# Tuning a three-helix minibinder against a ClpS-like phage protein

The target is the adaptor protein ClpS core domain-containing protein from an uncultured Caudovirales phage.

Target sequence: MPEIETIVEKETETVQNIKEPEKYQVIFVNDNFTPMEFVVEALMAIFHHTKAAAEKIMIDIHEKGKGTAGVFFYEIAEQKALETTHLARSKGHPLNVEIETV

Starting minibinder, the first baseline: SLEEKKEEILEELRRAKSKAFDRIDAYYEERLEEGEDEEELEKRVRKKLAKLMIVYLYIKRKMRESEDIEEIRELFREAVDMFEKILEKLREEQ

Predicted complex (target, then binder):
């Protein structure tokens, strides 16, 4: 609908970023219940890591208690954290996913 | 039922937004690896992310307000088309 394009253009002009907000990291927090295989699956499917990279990140999370799944602009980081949490809960896993400024 | 089909299309819309965000992120990383100025690239990308989010939220609201499944399907097609136009414009800008 032509109205949608007009509304989007007007609202986009209103919300332009004046400040350069920082990038955000998405952090997986280790727990004793979420399977390591799920963590690798999520890192590959949602964060698009290779299997080798995902396994390395999974090991870091396990050994250090938490680890960074990726770094993104705010909107993308927020969505990936939500997707990961939703996927984890749909499979009964308590994985905590946080975002914070880099 | 209408509500079940409506929720299914709303989920498809969310997935389409997610895929568009992934494509914007891939574009950003590719251009950064090619040596483009990070500040200029970041400004272009942020504008497109904002526009894409506005389209998503507007269409999502219109879908929730509608009780006509064919209207909801048309809204979905319009959203996908607008997502693609945003991505096309991003790739054309320098």
């Amino acid at each position: 609908m032509p109205e949608i394009e007009t509304i989007v253009e007007k609202e986009t002009e209103t919300v332009q970023n004046i400040k350069e907000p920082e990038k955000y990291q998405v952090i997986f927090v280790n727990d004793n219940f979420t399977p390591m295989e799920f963590v690798v699956e999520a890192l590959m499917a949602i964060f698009h890591h290779t299997k080798a990279a995902a396994e390395k990140i999974m090991i870091d999370i396990h050994e250090k208690g938490k680890g960074t799944a990726g770094v993104f602009f705010y909107e993308i980081a927020e969505q990936k954290a939500l997707e990961t949490t939703h996927l984890a809960r749909s499979k009964g896993h308590p994985l905590n996913v946080e975002i914070e400024t880099v | 039922s209408l509500e079940e089909k409506k929720e299914e299309i709303l989920e498809e819309l969310r997935r389409a937004k997610s895929k568009a965000f992934d494509r914007i992120d891939a574009y950003y990383e590719e251009r950064l690896e090619e040596g483009e100025d990070e500040e200029e690239l970041e400004k272009r990308v942020r504008k497109k992310l904002a526009k894409l989010m506005i389209v998503y939220l507007y269409i999502k609201r219109k879908m929730r307000e509608s009780e006509d499944i064919e209207e909801i399907r048309e809204l979905f097609r319009e959203a996908v088309d607008m997502f693609e136009k945003i991505l096309e414009k991003l790739r054309e800008e320098q």

The structures here, and every claim about how a change affects binding, come out of a structure prediction model; nothing was measured at the bench.

## Round 1: Leu49→Trp and Glu78→Arg

Leu49 sits on the binder's helix 2 and packs against the target's Phe73 and Ile76. Glu78, on helix 3, rests against the target's Met1. This round makes the first residue a much larger aromatic and reverses the charge of the second.

The pair is predicted to destabilize the complex by a large margin, so the baseline stays. The model no longer settles on a reliable placement for the binder, which leaves no new contacts to read. Tryptophan's bulk may be too much for the space leucine fills, but the two substitutions can't be separated here.

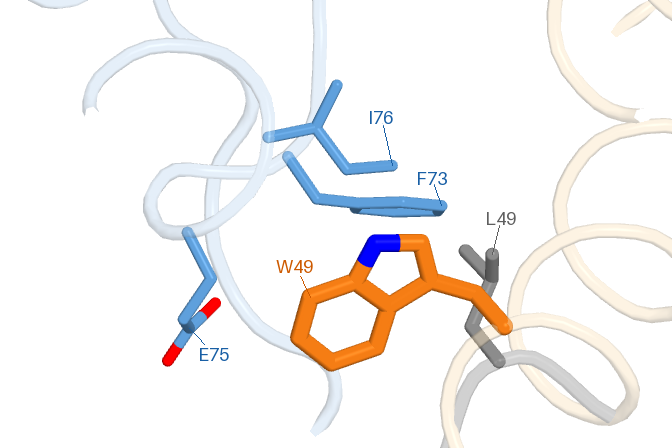
Binder Leu49→Trp, with the old side chain in gray, the new one in orange and the target's Phe73, Glu75 and Ile76 in blue. Only one of the repeated predictions is pictured each time, with dashes for its possible hydrogen bonds; the text counts only contacts that most of the models share.

## Round 2: Phe21→Asp

Phe21, on helix 1, lies against the target's Glu75, Ile76 and Gln79. Aspartate replaces this large aromatic with a small, negatively charged side chain.

The calculation strongly disfavors it, and the baseline is kept. Again there is no trustworthy pose. With only one substitution in play, the blame falls on it: aspartate can't replace the greasy contact with Ile76, and its charge would probably be unwelcome near the target's Glu75.

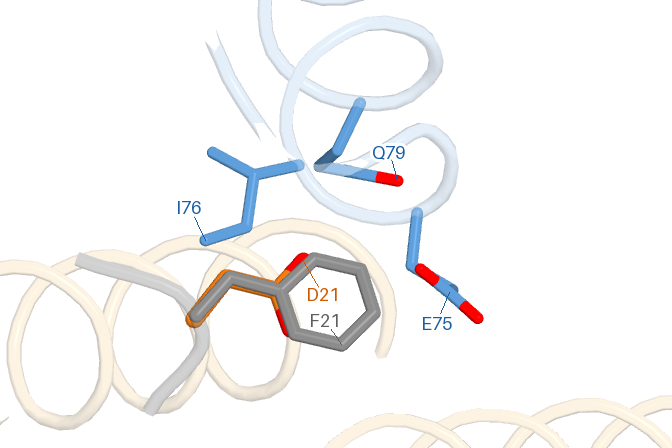
Binder Phe21→Asp beside the target's Glu75, Ile76 and Gln79.

## Round 3: Tyr58→Phe

Tyr58 is on helix 2 and packs on the target's Ile4 and Ile7. Phenylalanine keeps the ring and drops only the hydroxyl.

Predicted affinity is essentially unchanged, so the baseline is not replaced. Phe58 touches the same two isoleucines. The ring probably makes most of this contact, with the hydroxyl adding little.

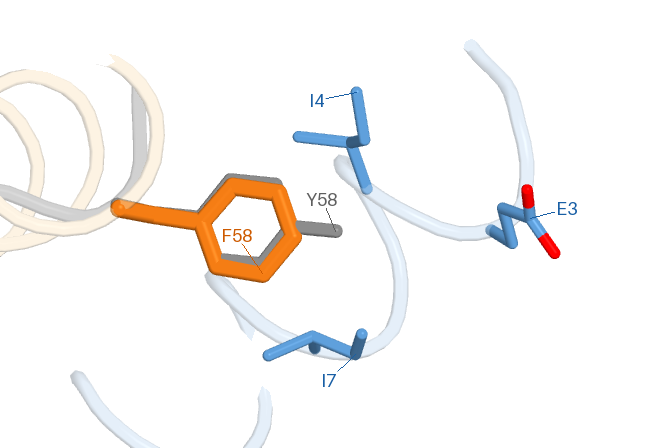
Binder Tyr58→Phe near the target's Glu3, Ile4 and Ile7.

## Round 4: Ser18→Val and Tyr28→Ala

Both residues are on helix 1. Ser18 hydrogen-bonds to the target's Gln79 and Glu83, while Tyr28 packs on the target's Phe73. Valine can't form side-chain hydrogen bonds, and alanine has no ring.

The double variant falls far behind in the prediction, and the baseline holds. No dependable pose emerges. Losing an aromatic partner for Phe73 is a plausible cause, though the valine could equally be involved.

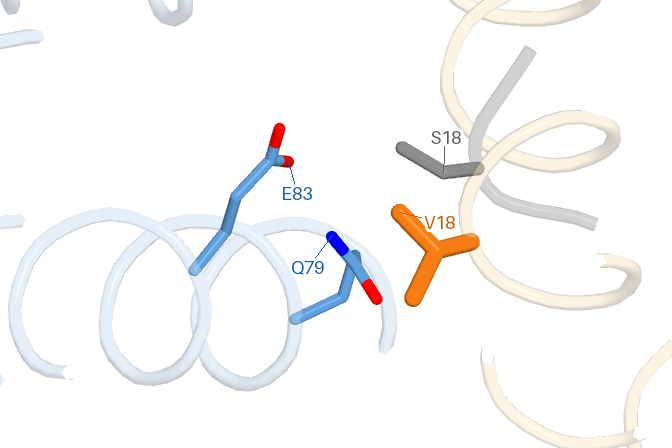
Binder Ser18→Val with the target's Gln79 and Glu83.

## Round 5: Tyr28→Trp and Leu49→Pro

Tyr28 and Leu49 both lean on the target's Phe73, from helix 1 and helix 2 respectively; Leu49 also reaches the target's Ile76. One substitution trades an aromatic for a larger one, the other puts proline in the middle of a helix.

This is expected to be a much weaker binder, and the baseline carries on. The binder's placement is again unreliable. Proline commonly disrupts helices, which makes it the likelier culprit, but the pairing leaves Tyr28→Trp untested on its own.

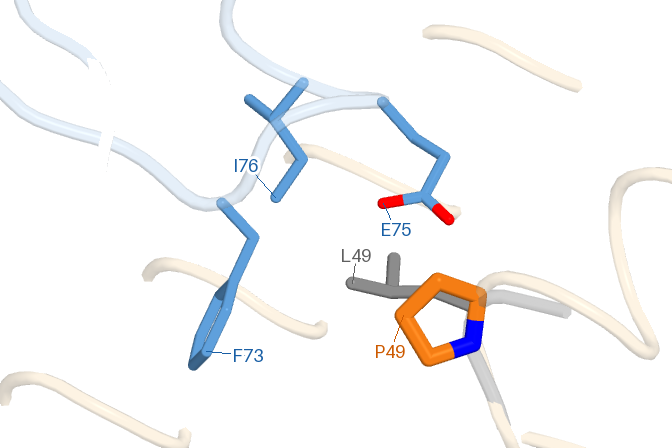
Binder Leu49→Pro, laid onto the baseline's pose, near the target's Phe73, Glu75 and Ile76.

## Round 6: Asp22→Pro and Asp25→Asn

On helix 1, Asp22 hydrogen-bonds to and packs on the target's His48, and forms a salt bridge with the target's Lys80. Asp25 packs on the target's Phe72 and Ile76. Proline removes the first charge, asparagine the second.

The complex is predicted to be strongly destabilized, so nothing carries forward. There is no credible pose to compare. Proline within a helix, together with the loss of an acid facing Lys80, would be enough to explain this, yet the asparagine's share is unknown.

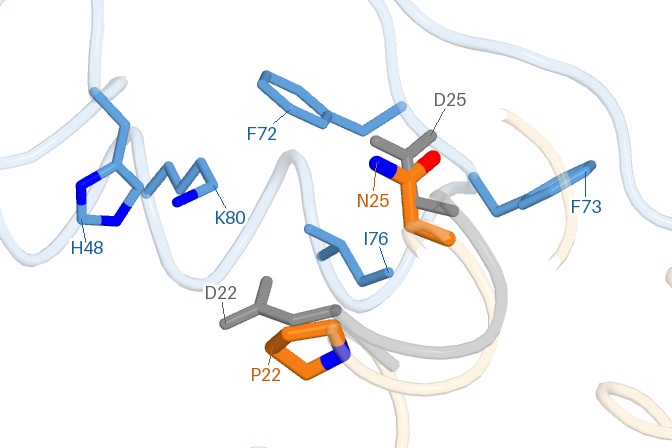
Binder Asp22→Pro and Asp25→Asn with the target's His48, Phe72, Phe73, Ile76 and Lys80.

## Round 7: Asp25→Gln

Here Asp25 changes alone. It still packs on the target's Phe72 and Ile76, and glutamine offers a longer, uncharged side chain.

This one is favored by the calculation, and the variant becomes the new baseline. Gln25 keeps Phe72 but no longer packs on Ile76, so contact count isn't the explanation. More likely, a neutral side chain is simply more comfortable than a charged one beside these hydrophobic residues.

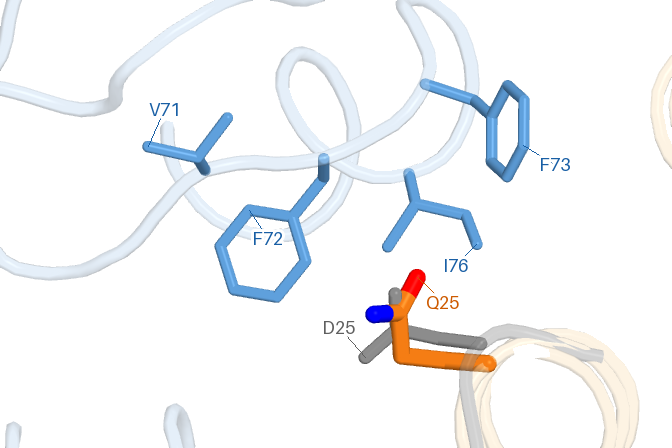
Binder Asp25→Gln beside the target's Val71, Phe72, Phe73 and Ile76.

## Round 8: Ser18→Gly

Ser18 hydrogen-bonds to the target's Gln79 and Glu83. Glycine removes the side chain altogether, and in a helix it usually costs some rigidity.

The variant comes out ahead in the prediction and is adopted as the baseline. That is odd on the evidence of the contacts: Gly18 hardly meets Gln79 or Glu83, the binder's Arg14 loses its salt bridge with Glu83, and the binder's Arg46 lets go of the target's Pro21. The contacts don't explain the gain.

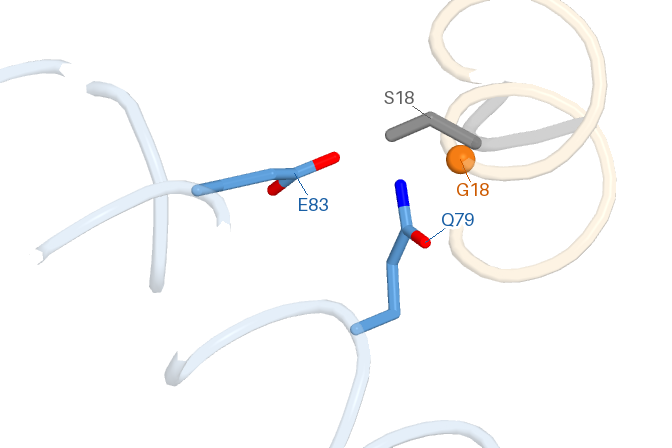
Binder Ser18→Gly near the target's Gln79 and Glu83.

## Round 9: Glu11→Phe and Arg14→Phe

Both positions are on helix 1. Glu11 has no steady partner on the target, and Arg14 contributes a hydrogen bond from its backbone to the target's Gln79. Two charged residues become two aromatics.

The pair is predicted to stabilize the complex by a wide margin, and both substitutions join the baseline. Phe11 now packs on the target's His86. Phe14 keeps the backbone hydrogen bond and adds packing on Gln79, Leu82 and Glu83. Burying aromatic surface where charged side chains did little is the probable reason, though this round can't divide the credit.

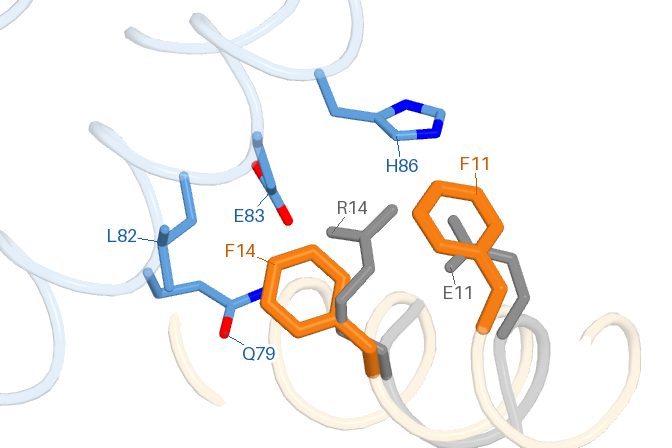
Binder Arg14→Phe and Glu11→Phe with the target's Gln79, Leu82, Glu83 and His86.

## Round 10: Lys51→Asn and Tyr58→Gln

On helix 2, Lys51 packs on the target's Val8 and Thr12 and forms a salt bridge with the target's Glu9. Tyr58 covers Ile4 and Ile7. Both replacements are polar and uncharged.

The prediction barely moves, so the baseline remains. Yet neither new residue holds a steady contact, and the binder's Ile54 also loses Thr12. These contacts with the target's first helix apparently contribute little to the computed affinity.

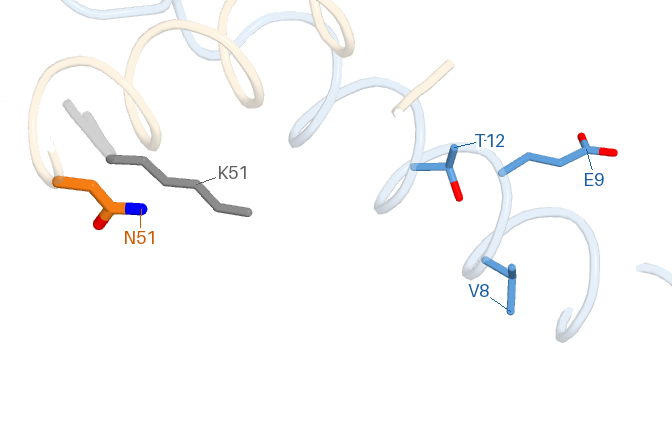
Binder Lys51→Asn near the target's Val8, Glu9 and Thr12.

## Round 11: Arg46→Glu and Glu78→Trp

Arg46, on helix 2, packs on the target's Phe73. Glu78, on helix 3, sits against Met1. The first substitution reverses a charge; the second swaps a charge for a large aromatic.

Predicted affinity is about level, and the baseline is unchanged. Glu46 touches Pro21 as well as Phe73 but brings its negative charge close to the target's Glu75, which may cancel any benefit. Trp78 still meets only Met1.

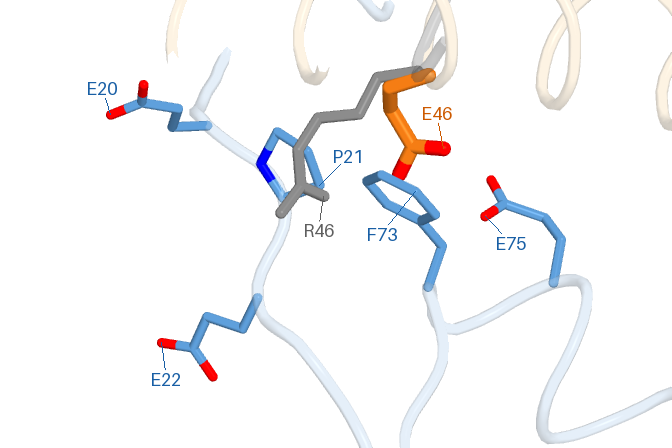
Binder Arg46→Glu with the target's Glu20, Pro21, Glu22, Phe73 and Glu75.

## Round 12: Glu78→Ala and Lys85→Arg

Both residues are on helix 3. Glu78 contacts Met1, and Lys85 forms a salt bridge with the target's Glu5. Alanine shortens one side chain, while arginine preserves the positive charge of the other.

The calculation sees no real difference, and the baseline stays put. Ala78 scarcely reaches Met1, and Arg85 keeps the salt bridge. Like charge replacing like charge fits that result.

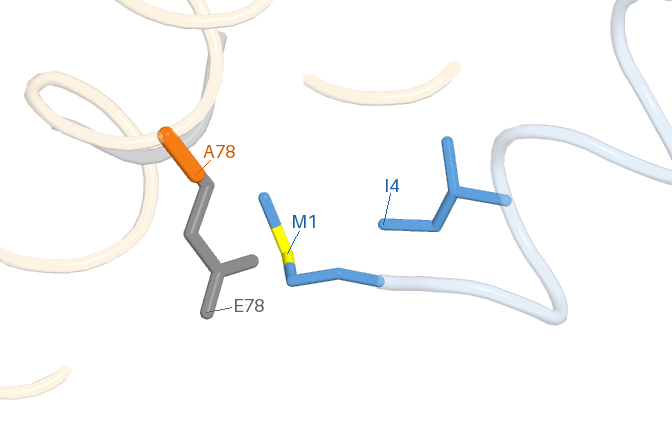
Binder Glu78→Ala near the target's Met1 and Ile4.

## Round 13: Phe21→Ile and Asp22→Asn

Phe21 packs on Glu75, Ile76 and Gln79. Its neighbor Asp22 engages His48 and forms the salt bridge with Lys80. Isoleucine is smaller but still hydrophobic; asparagine is close to aspartate in size without the charge.

This pair is expected to be a weaker binder, so the baseline survives. Ile21 loses Glu75, and Asn22 keeps only a hydrogen bond to Lys80, with nothing left to His48. Gln25 does regain Ile76. The missing charge opposite Lys80 is a reasonable suspect, but the smaller side chain at 21 may share the blame.

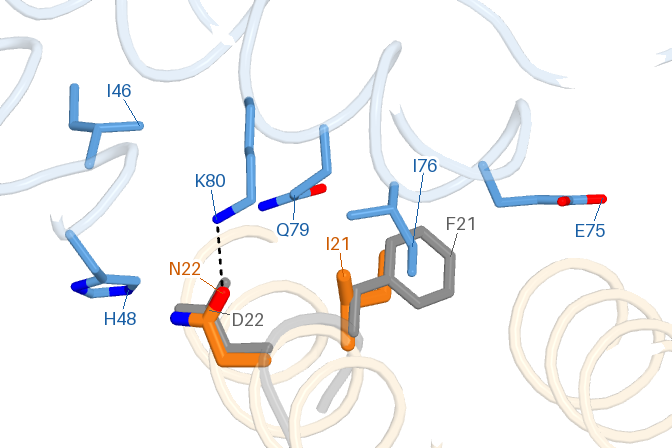
Binder Phe21→Ile and Asp22→Asn with the target's Ile46, His48, Glu75, Ile76, Gln79 and Lys80.

## Round 14: Phe21→Leu and Glu42→Asp

Phe21 has the same three partners as before. Glu42, on helix 2, forms a salt bridge with the target's Lys23 and packs on Phe73. Leucine gives up the ring, and aspartate is a shorter acid.

The two designs are predicted to be near equals, and the baseline is retained. Leu21 holds Ile76 and Gln79 but not Glu75; Asp42 keeps both of its contacts. Hydrophobic character at 21 and negative charge at 42 are both preserved, which probably matters more than exact shape.

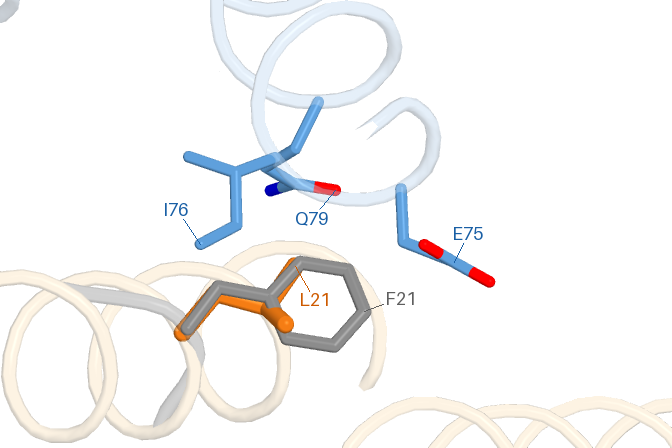
Binder Phe21→Leu beside the target's Glu75, Ile76 and Gln79.

## Round 15: Glu78→Asp

Glu78 packs on the target's Met1 from helix 3. Aspartate is the same charge on a shorter side chain.

Nothing meaningful shifts in the prediction, and the baseline stands. Asp78 still touches Met1, as expected from so conservative a substitution.

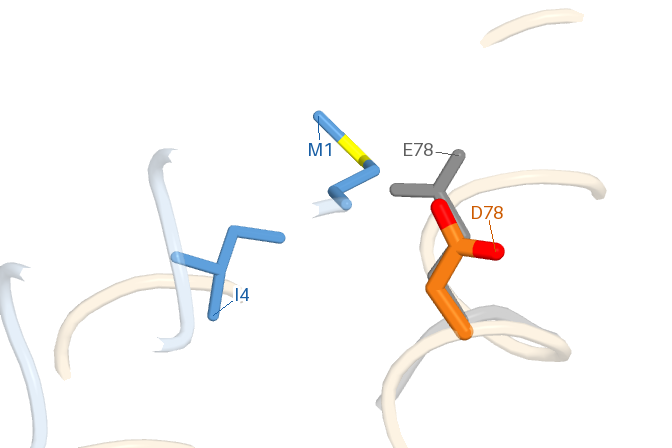
Binder Glu78→Asp near the target's Met1 and Ile4.

## Round 16: Lys17→Gln and Tyr28→Phe

On helix 1, Lys17 hydrogen-bonds to the target's Gln79. Tyr28 hydrogen-bonds to the target's Lys23 and packs on Phe73. Glutamine is neutral, and phenylalanine lacks the hydroxyl.

The variant comes out behind in the prediction, leaving the baseline in place. Gln17 has little left of its contact with Gln79, Phe28 keeps Phe73 but loses Lys23, and Phe14's backbone hydrogen bond to Gln79 disappears. Lost polar contacts are the likely theme; which substitution costs more is unclear.

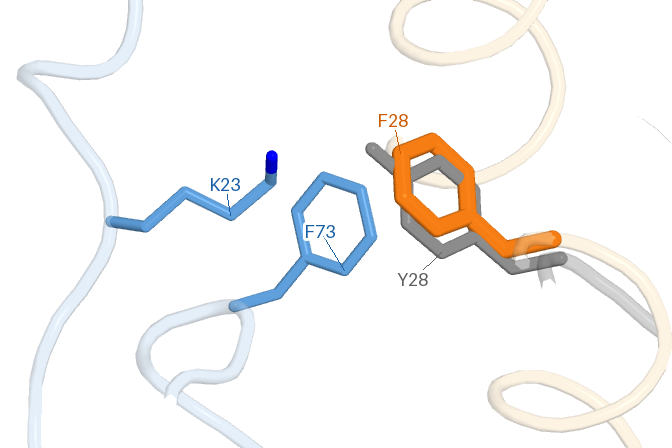
Binder Tyr28→Phe with the target's Lys23 and Phe73.

## Round 17: Phe21→Met

Phe21 is substituted alone, still packing on Glu75, Ile76 and Gln79. Methionine is flexible and hydrophobic, without a ring.

Predicted affinity holds steady, so the baseline is not replaced. Met21 reaches all three partners, suggesting that this spot needs a sizeable hydrophobic side chain rather than an aromatic one.

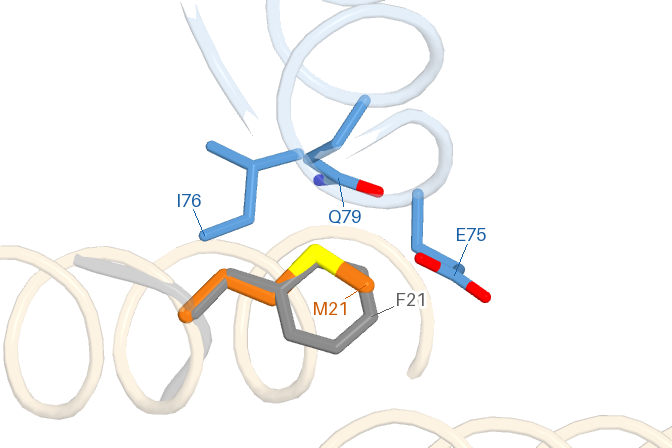
Binder Phe21→Met beside the target's Glu75, Ile76 and Gln79.

## Round 18: Phe11→Leu and Met82→Leu

Phe11, on helix 1, packs on His86. Met82, on helix 3, packs on the target's Ile4 and Glu5. Both become leucine.

The calculation rates the result on a par with the baseline, which stays. Leu11 loses His86, while Leu82 keeps both partners. One hydrophobic residue replacing another fits the quiet outcome at 82; the His86 contact seems to add little.

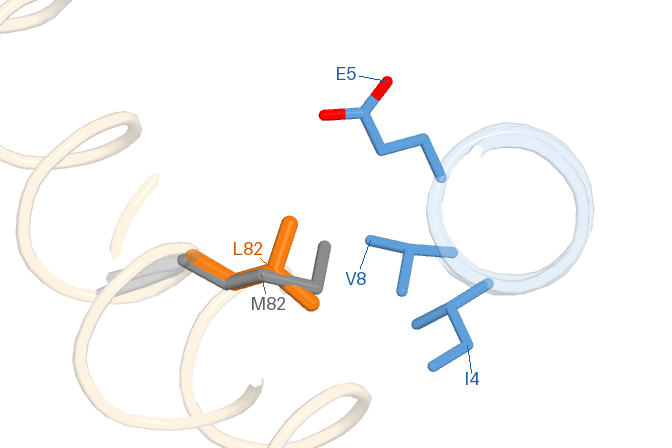
Binder Met82→Leu near the target's Ile4, Glu5 and Val8.

## Round 19: Phe11→Asn and Tyr58→Ala

Phe11 packs on His86, and Tyr58 on Ile4 and Ile7. Asparagine makes the first position polar, and alanine strips the second down to a stub.

The complex is predicted to be neither better nor worse, and the baseline is kept. Asn11 has no steady contact and Ala58 only grazes Ile4. Other binder residues take up some slack: Phe14 packs on His86, Ile59 on Ile4, and Lys62 forms a salt bridge with the target's Glu3. That may offset the losses.

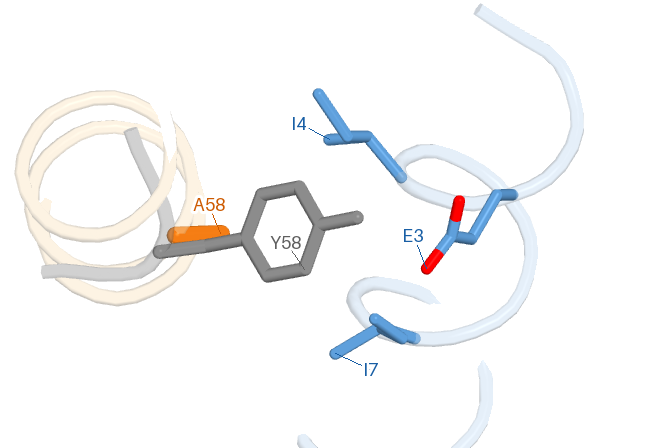
Binder Tyr58→Ala near the target's Glu3, Ile4 and Ile7.

## The best design

The overall best is the round 9 design, carrying Glu11→Phe, Arg14→Phe, Ser18→Gly and Asp25→Gln. It is predicted to be a far stronger binder than the starting design.

Final sequence: SLEEKKEEILFELFRAKGKAFDRIQAYYEERLEEGEDEEELEKRVRKKLAKLMIVYLYIKRKMRESEDIEEIRELFREAVDMFEKILEKLREEQ

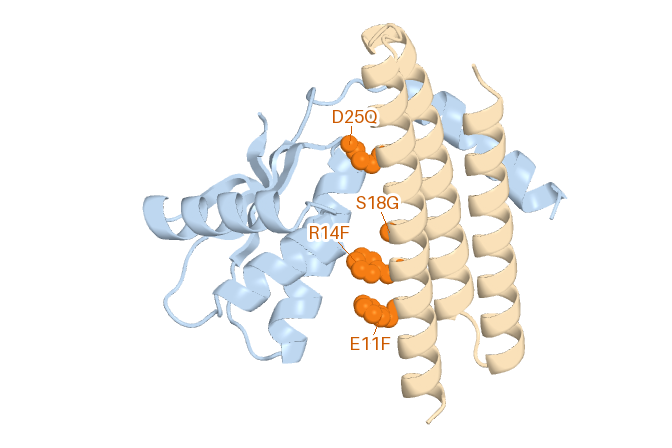
The whole final complex, with the target in pale blue, the binder in pale orange and the side chains that differ from the start shown as orange spheres.

## What this target wants from a binder

The predictions favor a binder whose first helix does the careful work. Position 21 needs a hydrophobic side chain against Ile76 and Gln79: methionine serves as well as phenylalanine, leucine passes in a pair, and aspartate fails badly. Position 14 is a good place for an aromatic over Gln79, Leu82 and Glu83. It probably earns more of the round 9 gain than position 11, where later losses of contact cost nothing visible, though those tests were paired.

Polar residues matter around that patch. An acid at 22 suits His48 and Lys80, and tyrosine at 28 pairs Phe73 with Lys23; both cases rest on double substitutions. At 25, neutral glutamine is favored over aspartate. Glycine at 18 is favored too, for reasons the contacts don't show.

On helix 2, leucine at 49 looks worth keeping against Phe73 and Ile76, since both pairs that alter it fail, and an acid at 42 suits Lys23. The edge facing the target's first helix is forgiving: positions 51, 58 and 78 accept varied side chains, although Glu78→Arg was seen only in a failing pair. A positive charge at 85 keeps its partner, Glu5.

What to avoid, then, is a charge in the hydrophobic contact at 21, proline within the interface helices, and giving up the polar partners of His48, Lys80 and Lys23 without something to replace them.